# A minibinder for a TonB C-terminal domain-containing protein

The target was a TonB C-terminal domain-containing protein from Spirosomataceae.

Target sequence: MKSSFLFLRWLRTLANIACLATLSLTATAQKMPKQTYPGRYYTSVEKLAEFPGGRDAMLRFMADHIEYPSALDRMKYKTGPMKVRFIVAPDGKLYDITVDSAPVRKVEAQRGMDDYIISIIHAIEIMPRWQPARLNGQPVAQLYTVPIQVVE

Starting binder sequence: MEPTLKFYDPDNIEENAKDLLESLLDYLKNESDEESGPEIAREILESMSKEELKEDFREFLDWFFGDDPEADEEYIEEFTDLLVQEVLRVAEE

Predicted structure:
Amino acid sequence: MKSSFLFLRWLRTLANIACLATLSLTATAQKMPKQTYPGRYYTSVEKLAEFPGGRDAMLRFMADHIEYPSALDRMKYKTGPMKVRFIVAPDGKLYDITVDSAPVRKVEAQRGMDDYIISIIHAIEIMPRWQPARLNGQPVAQLYTVPIQVVE
Amino acid sequence: MEPTLKFYDPDNIEENAKDLLESLLDYLKNESDEESGPEIAREILESMSKEELKEDFREFLDWFFGDDPEADEEYIEEFTDLLVQEVLRVAEE
Repeated sequence: MKSSFLFLRWLRTLANIACLATLSLTATAQKMPKQTYPGRYYTSVEKLAEFPGGRDAMLRFMADHIEYPSALDRMKYKTGPMKVRFIVAPDGKLYDITVDSAPVRKVEAQRGMDDYIISIIHAIEIMPRWQPARLNGQPVAQLYTVPIQVVE
Repeated sequence: MEPTLKFYDPDNIEENAKDLLESLLDYLKNESDEESGPEIAREILESMSKEELKEDFREFLDWFFGDDPEADEEYIEEFTDLLVQEVLRVAEE
């Protein structure tokens, strides 16, 4: 049987119609956040939280500090889609850093994927203080999301 | 040669859709060395209707771009249509 046919067919029959969307709901390699934000946070705000220098500066910082594990490279493993989420607190500190990834399709790749997720979390942890989001002119905590993929 | 990170710049939706589909097809290949991207694309189209595929892509993109401040509802809907069109294009290769 061809893997692409089985994968899409199987997900569709087991996970309703949302086969590709189950990547977000199941089998995600998540890491426990080191700092839990104790307060209220928002997914929609009037002024977005901003990395010093803007989105382009944030993306360059991530590219400079995230290391792709050599184990995944040697395997030529394809990670699939990933996304990073974290809370930008009103004082600009970051909390609750979570990485969601596509399911690991080969058991041999699991350690490499774990190392990759650790590298991503570390890159976020060392970021400078952000400019916080605002609602009604007041700084508020915002959930911030960055979708990513690996290209070759 | 070395893998690099791609982040989704809203200013180039057509290139983003091509790159994302390529990444999805590559991810699916992890289980089979015998299949090409075009072969997988053809199998997808044989296994589900275009409407079913569009629904699946929309749910995936709601997850992928969900809460991304650079991707509003209109962007996600256009991206979904482009992904379906890209599967059709790749299947003809």

All structures and binding changes described here were computational predictions rather than experimental observations.

## The rim and the binder's N-terminal strand

Design 1 made the change Glu70Gln and ranked level with the parent sequence. This binder loop residue had only grazed target Arg55, and the neutral glutamine found no lasting partner. Its charge apparently contributed little.

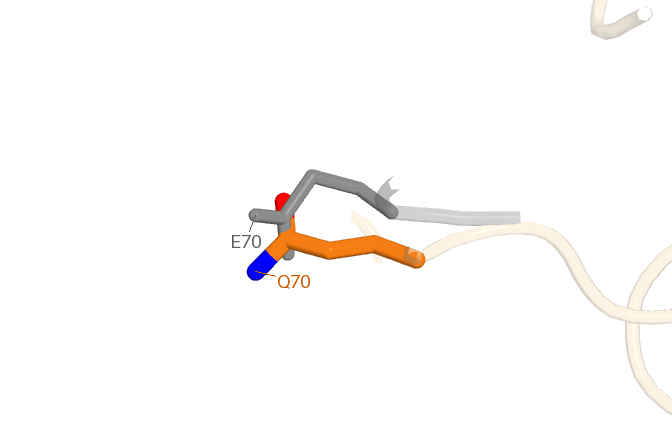
Glu70Gln, with the old binder laid onto the new pose and no target residue near enough to draw; close-ups show old side chains in gray, new ones in orange and target residues in blue. The close-ups each come from a single predicted structure, whose polar contacts are dashed; the description keeps to bonds found in a majority of the models.

Design 2 combined Leu20Ile, Glu35Asp and Glu59His, and the modelled interface neither improved nor deteriorated. Ile20, in the binder's first helix, lost a faint contact with target Gln149, and the shorter Asp35 no longer reached from its loop to target Lys2. His59, in the third helix, merely brushed target Ala15. These peripheral contacts seemed to carry little weight.

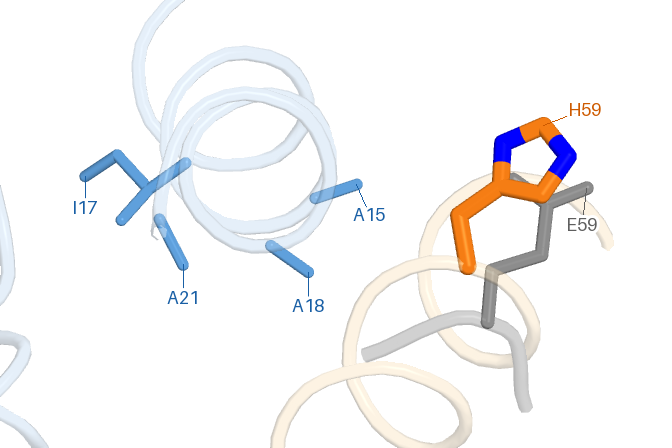
Glu59His, with target Ala15, Ile17, Ala18 and Ala21.

Design 3, with Thr4Ser, Asp26Glu and Phe65Met, performed much like the parent sequence in silico. Binder Thr4 had paired with the target's strand through a backbone hydrogen bond to Val151, whereas serine made only glancing contacts. Glu26 lay against target Lys78 as aspartate had, and Met65 largely withdrew from target Pro147. The contacts did not explain why these losses were tolerated.

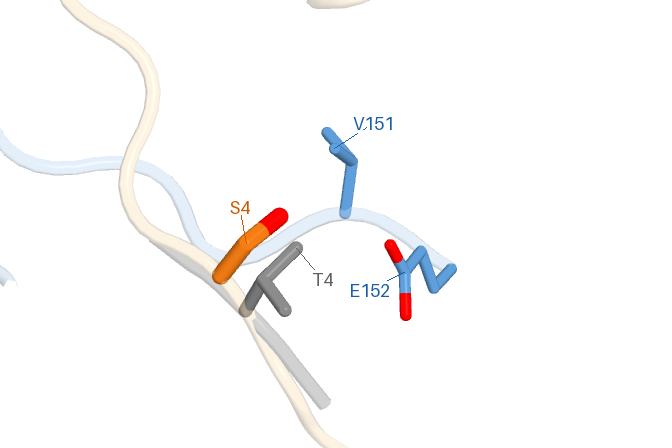
Thr4Ser, with target Val151 and Glu152.

Design 4 introduced Pro3Lys and Ser47Asp, with no real shift in rank. Just before the binder's strand, Pro3 had rested on target Tyr68, Asp73 and Glu152. Lysine formed salt bridges with the acidic residues but also approached target Lys78, so repulsion may have offset the attraction. Asp47, in the second helix, gained contact with target Phe7. The starting sequence remained the parent.

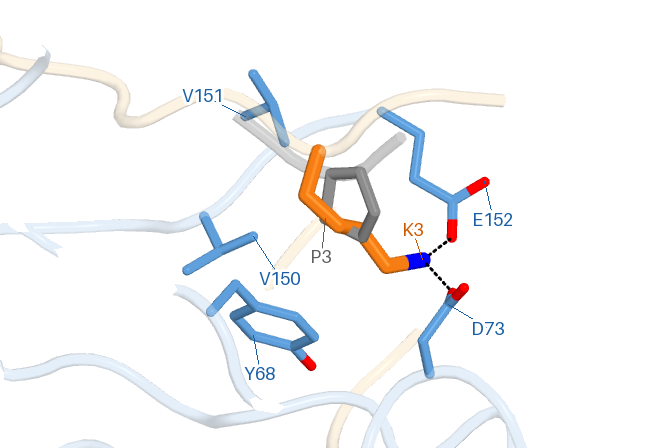
Pro3Lys, with target Tyr68, Asp73, Val150, Val151 and Glu152.

## The surface around target Pro81 and Pro147

Design 5 carried Leu20Phe alone and was predicted to leave the complex about as stable as before. Binder Leu20 had scarcely met target Gln149, whereas the larger ring settled on target Pro81. However, the pose shifted and binder Leu24 lost its own contact with that proline, suggesting an exchange of packing with no net gain.

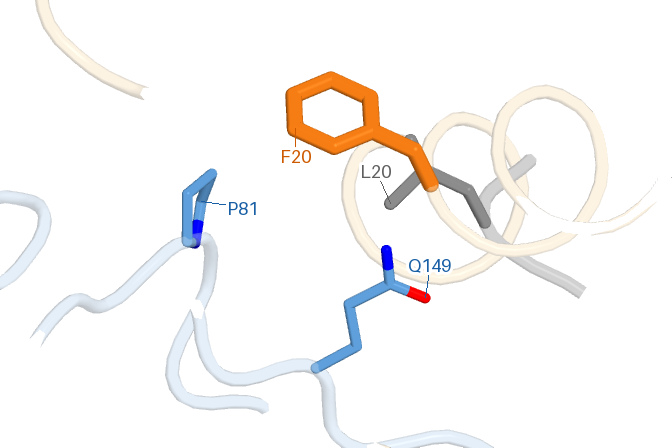
Leu20Phe, with target Pro81 and Gln149.

Design 6 paired Ser23Thr with Phe64Trp and outperformed the parent sequence in silico. In the first helix, threonine kept serine's hydrogen bond to target Gln149 and added packing against that residue, Gly80 and Pro81. At the end of the third helix, tryptophan retained phenylalanine's contacts with target Pro81 and Pro147, reached Gln149 and hydrogen-bonded to the backbone of Met82. Binder Tyr8 lost its hold on Gln149.

Threonine adds a methyl group to serine, and tryptophan offers a broader ring with an NH donor. Both plausibly suited this mixture of proline rings and exposed polar groups, although their contributions were not separated. This design became the parent sequence.

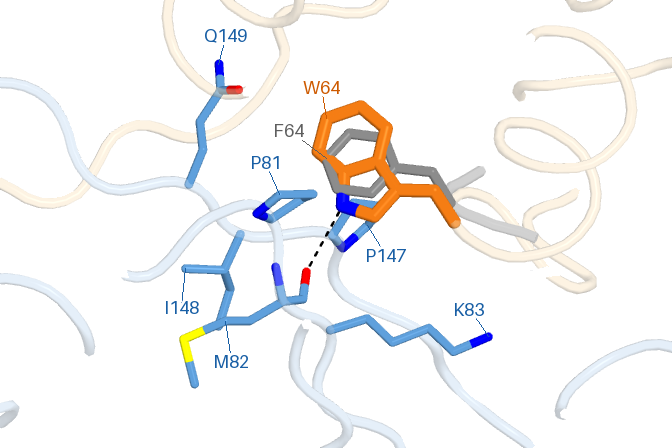
Phe64Trp, with target Pro81, Met82, Pro147 and Gln149.

Design 7 brought together Asn30Val, Glu59Ile and Phe65Ser, and was predicted to destabilize the complex severely. Binder Asn30, in the first helix, had hydrogen-bonded to the backbone of target Lys78. Valine stayed near target Tyr77 and Arg105 but had no side-chain group to make that bond. Ser65 left target Pro147 almost untouched, and position 59 made no steady contact before or after. Because weaker packing at 65 had been tolerated with methionine, the missing hydrogen bond was a reasonable suspect, though serine may have cost more than methionine.

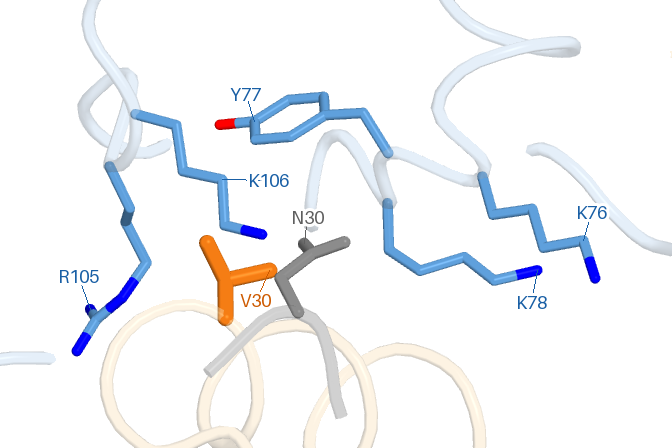
Asn30Val, with target Tyr77, Lys78, Arg105 and Lys106.

Design 8, containing Phe7Met, Pro10Leu and Leu20Phe, ranked far lower than the parent sequence. On the binder's strand, Phe7 had lain among target Leu59, Met62, Val146 and Ile148, and methionine kept only Leu59 and Val146. Leu10 lost proline's faint touch on target Arg55. Phe20 again occupied target Pro81, while binder Thr23 lost its packing there and its hydrogen bond to Gln149. Phe20 had been harmless alongside Ser23 but may have crowded Thr23. Poorer packing at position 7 or a loosened loop at 10 could also have contributed.

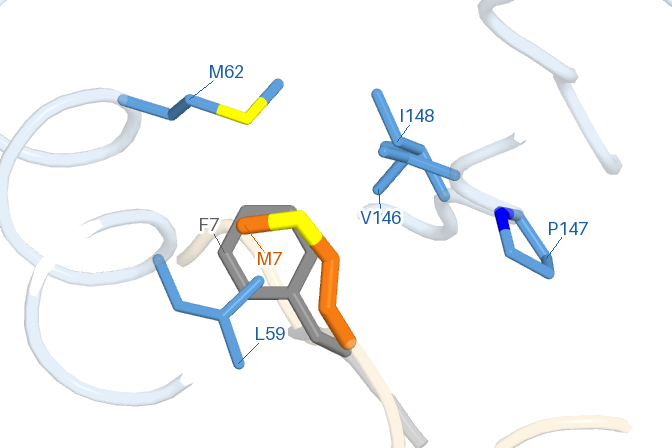
Phe7Met, with target Leu59, Met62, Val146 and Ile148.

With Glu31Asp, Phe60Ile and Gly66Glu in design 9, the modelled interface improved. Binder Asp31 preserved the salt bridge to target Arg105. Ile60 contacted target Leu14 where phenylalanine had contacted Pro81, and binder Leu20 and Trp63 now packed on that proline. In the loop after the third helix, Gly66 had hardly reached target Lys83, but glutamate formed salt bridges with Lys83 and Arg85, plus a backbone hydrogen bond to Thr145. An acid facing this basic patch was a plausible source of the gain, as was the repacking. All three changes were carried forward.

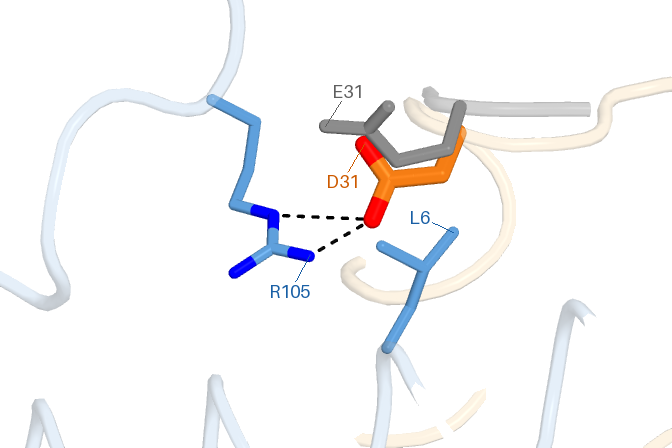
Glu31Asp, with target Leu6 and Arg105.

## The binder's N-terminal half

Design 10 made the change Ser32Asn and matched the parent sequence in silico. Neither side chain at this binder loop position engaged the target steadily, consistent with an indifferent exchange of small polar groups.

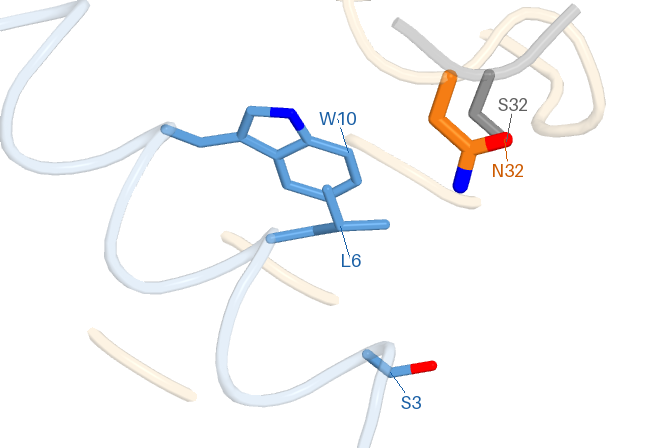
Ser32Asn, with target Ser3, Leu6 and Trp10.

Design 11, with Phe7Ile and Ile44Leu, also ranked about the same. Binder Ile7 held target Leu59, Met62 and Val146 but lost Ile148. Leu44, in the second helix, gave up a marginal contact with target Phe7. An aromatic ring therefore seemed dispensable at binder position 7. Isoleucine favors strands and, unlike methionine in design 8, kept Met62, although the accompanying changes prevented a clean comparison.

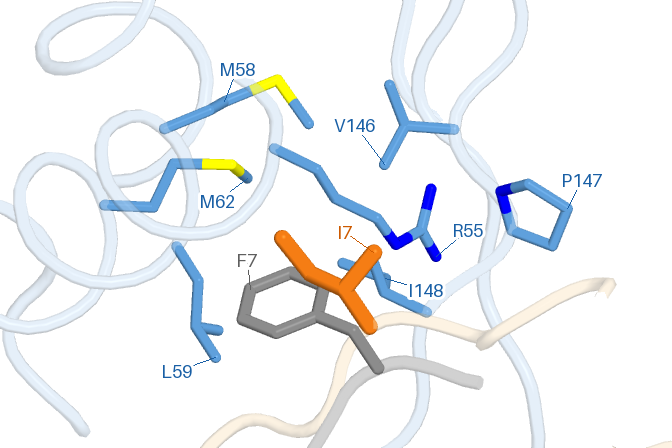
Phe7Ile, with target Leu59, Met62, Val146 and Ile148.

Design 12 introduced Glu2Ile, and the modelled interface was no better or worse. Near the binder's terminus, glutamate had just brushed target Val151. Isoleucine made no steady contact, so its hydrophobic surface apparently went unused.

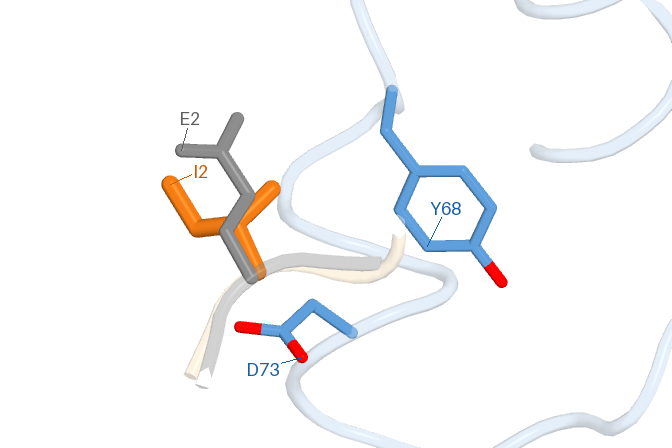
Glu2Ile, with target Tyr68 and Asp73.

Design 13 carried only Asn16Glu and was predicted to stabilize the complex. Binder Asn16, in the first helix, had no steady partner, and glutamate only grazed target Gln149, so direct contact did not explain the gain. The clearer differences lay along the binder's strand. Leu5 reached target Ile120, the backbone of Phe7 hydrogen-bonded to target Arg55, and Tyr8 formed a backbone hydrogen bond with target Pro147. Some packing was lost elsewhere, including that of binder Trp64 on target Ile148. Glutamate may have acted indirectly, by favoring the helix or adjusting how the strand sat. This design became the parent sequence.

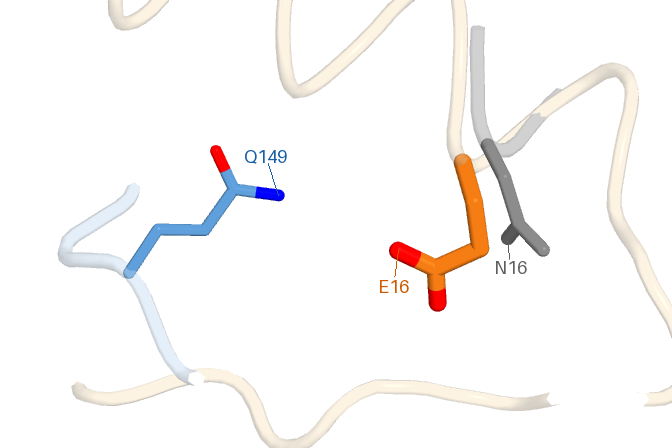
Asn16Glu, with target Gln149.

## The first helix and the charged contacts

Design 14 combined Asp19Leu, Thr23His and Tyr27Glu, and the modelled interface deteriorated sharply. Binder Leu19 exchanged a faint contact with target Gln149 for packing on Val151. His23 stayed on target Gly80 and Pro81 but lost the hydrogen bond to Gln149. Tyr27 had spread across target Thr79, Gly80, Ala102, Pro103 and Arg105, hydrogen-bonding to the Pro103 backbone, whereas glutamate only skimmed Lys78 and Arg105. The pose shifted as well. Complementary charge probably could not replace a broad ring fitted between target loops, although the change at 23 may have shared the blame.

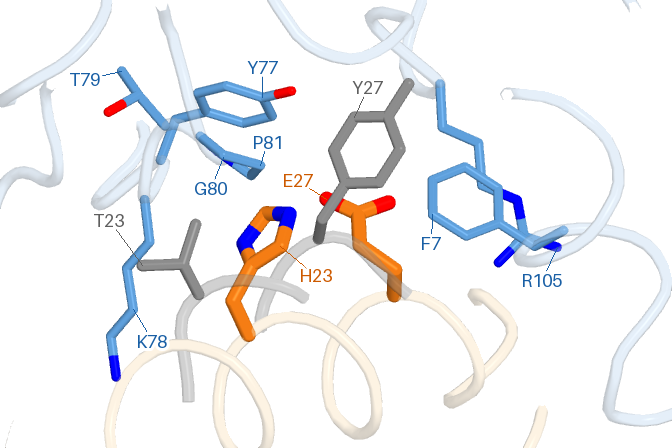
Tyr27Glu and Thr23His, with target Lys78, Thr79, Gly80, Pro81 and Arg105.

Design 15 made the change Glu55Gln and left the ranking essentially unmoved. Neutralizing this residue in the binder's third helix removed its salt bridge to target Arg12. The pair may have mattered little because neighboring binder Asp56 also engaged that arginine.

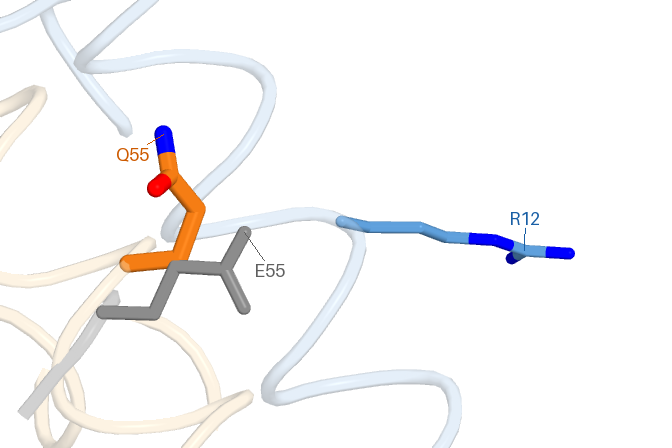
Glu55Gln, with target Arg12.

Design 16, with Asp31Gln, was predicted neither to stabilize nor to destabilize the complex. Binder Gln31 packed against target Arg105 in place of the salt bridge. Charge at 31 thus appeared optional, which also made Glu31Asp a less likely source of the gain in design 9.

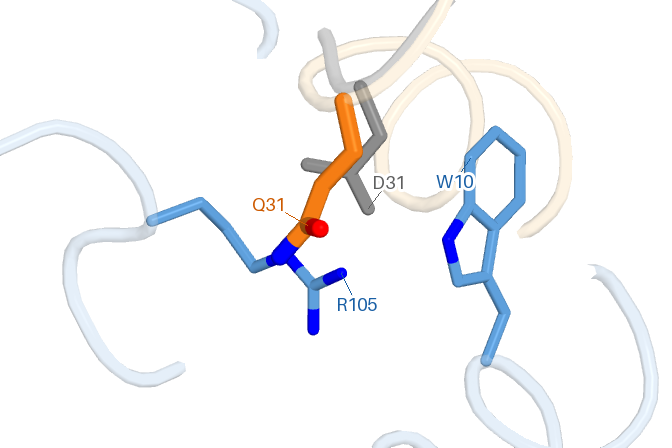
Asp31Gln, with target Trp10 and Arg105.

Design 17 contained Glu35Lys, Glu43Asp and Met48Trp, and performed on a par with the parent sequence in silico. Binder Lys35 lost the contact with target Lys2, and position 43 traded a glancing touch on Lys2 for one on Ser4. Trp48, in a binder loop, kept methionine's contact with target Leu8 and added Ser4. Extra bulk against the target's N-terminal segment brought no evident benefit.

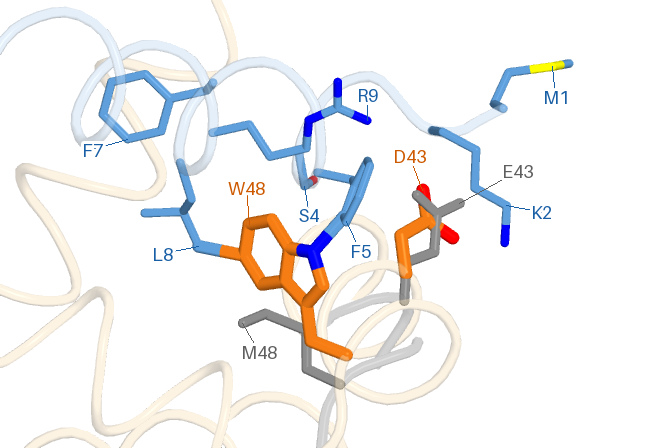
Met48Trp and Glu43Asp, with target Lys2, Ser4 and Leu8.

Design 18 combined Glu35Ala, Ile44Glu and Glu66Asp, and underperformed in silico. Binder Ala35 lost target Lys2, as aspartate and lysine had done without penalty. Asp66 retained the salt bridges to target Lys83 and Arg85, while Glu44 only brushed target Phe5, where isoleucine had no steady contact. The contacts did not account for the decline. A charge at 44, where leucine had been tolerated, may have disturbed the binder's own packing, or the shorter acid at 66 may have fitted less well.

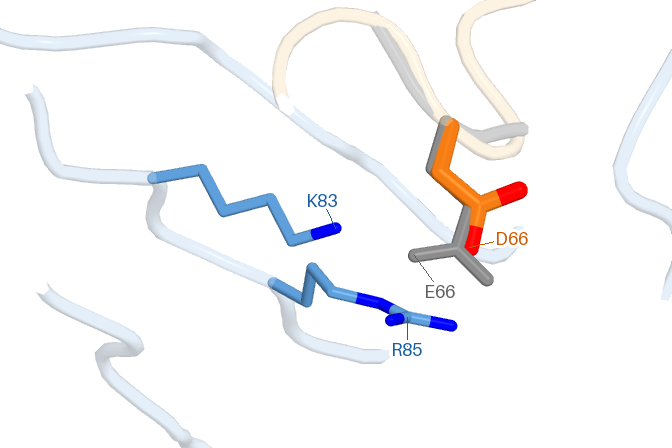
Glu66Asp, with target Lys83 and Arg85.

## The complete interface

Design 13 was the best overall. It carried Asn16Glu, Ser23Thr, Glu31Asp, Phe60Ile, Phe64Trp and Gly66Glu, ranked far higher than the starting sequence, and had a confidently predicted interface.

Final binder sequence: MEPTLKFYDPDNIEEEAKDLLETLLDYLKNDSDEESGPEIAREILESMSKEELKEDFREILDWWFEDDPEADEEYIEEFTDLLVQEVLRVAEE

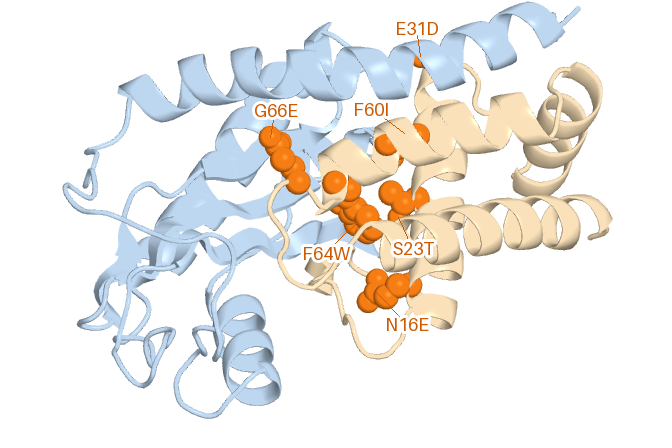
The final complex, with the target in pale blue, the binder in pale orange and side chains that differ from the start as orange spheres.

The predictions favored a binder whose residues 4 to 8 paired through their backbone with the target strand from Pro147 to Val151, with phenylalanine or isoleucine at 7 against target Leu59, Met62 and Val146. Around target Pro81 and Gln149, they favored side chains that both packed and hydrogen-bonded: a compact threonine at binder position 23 and tryptophan at 64, next to Trp63. Binder Tyr27 and Asn30 offered similar chemistry to the target loops containing Lys78 and Pro103. The best model also placed glutamate at 66 against target Lys83 and Arg85, and glutamate at 16 helped, apparently indirectly.

The predictions argued against combinations that removed the ring at binder position 27, the hydrogen bonds at 23 or 30, or much of the packing at 7. They also suggested caution with bulk at 20 beside Thr23 and with charge at 44, though all these warnings came from grouped changes. The charges at 31, 55 and 70 were individually dispensable, and extra contacts at the rim offered little predicted gain.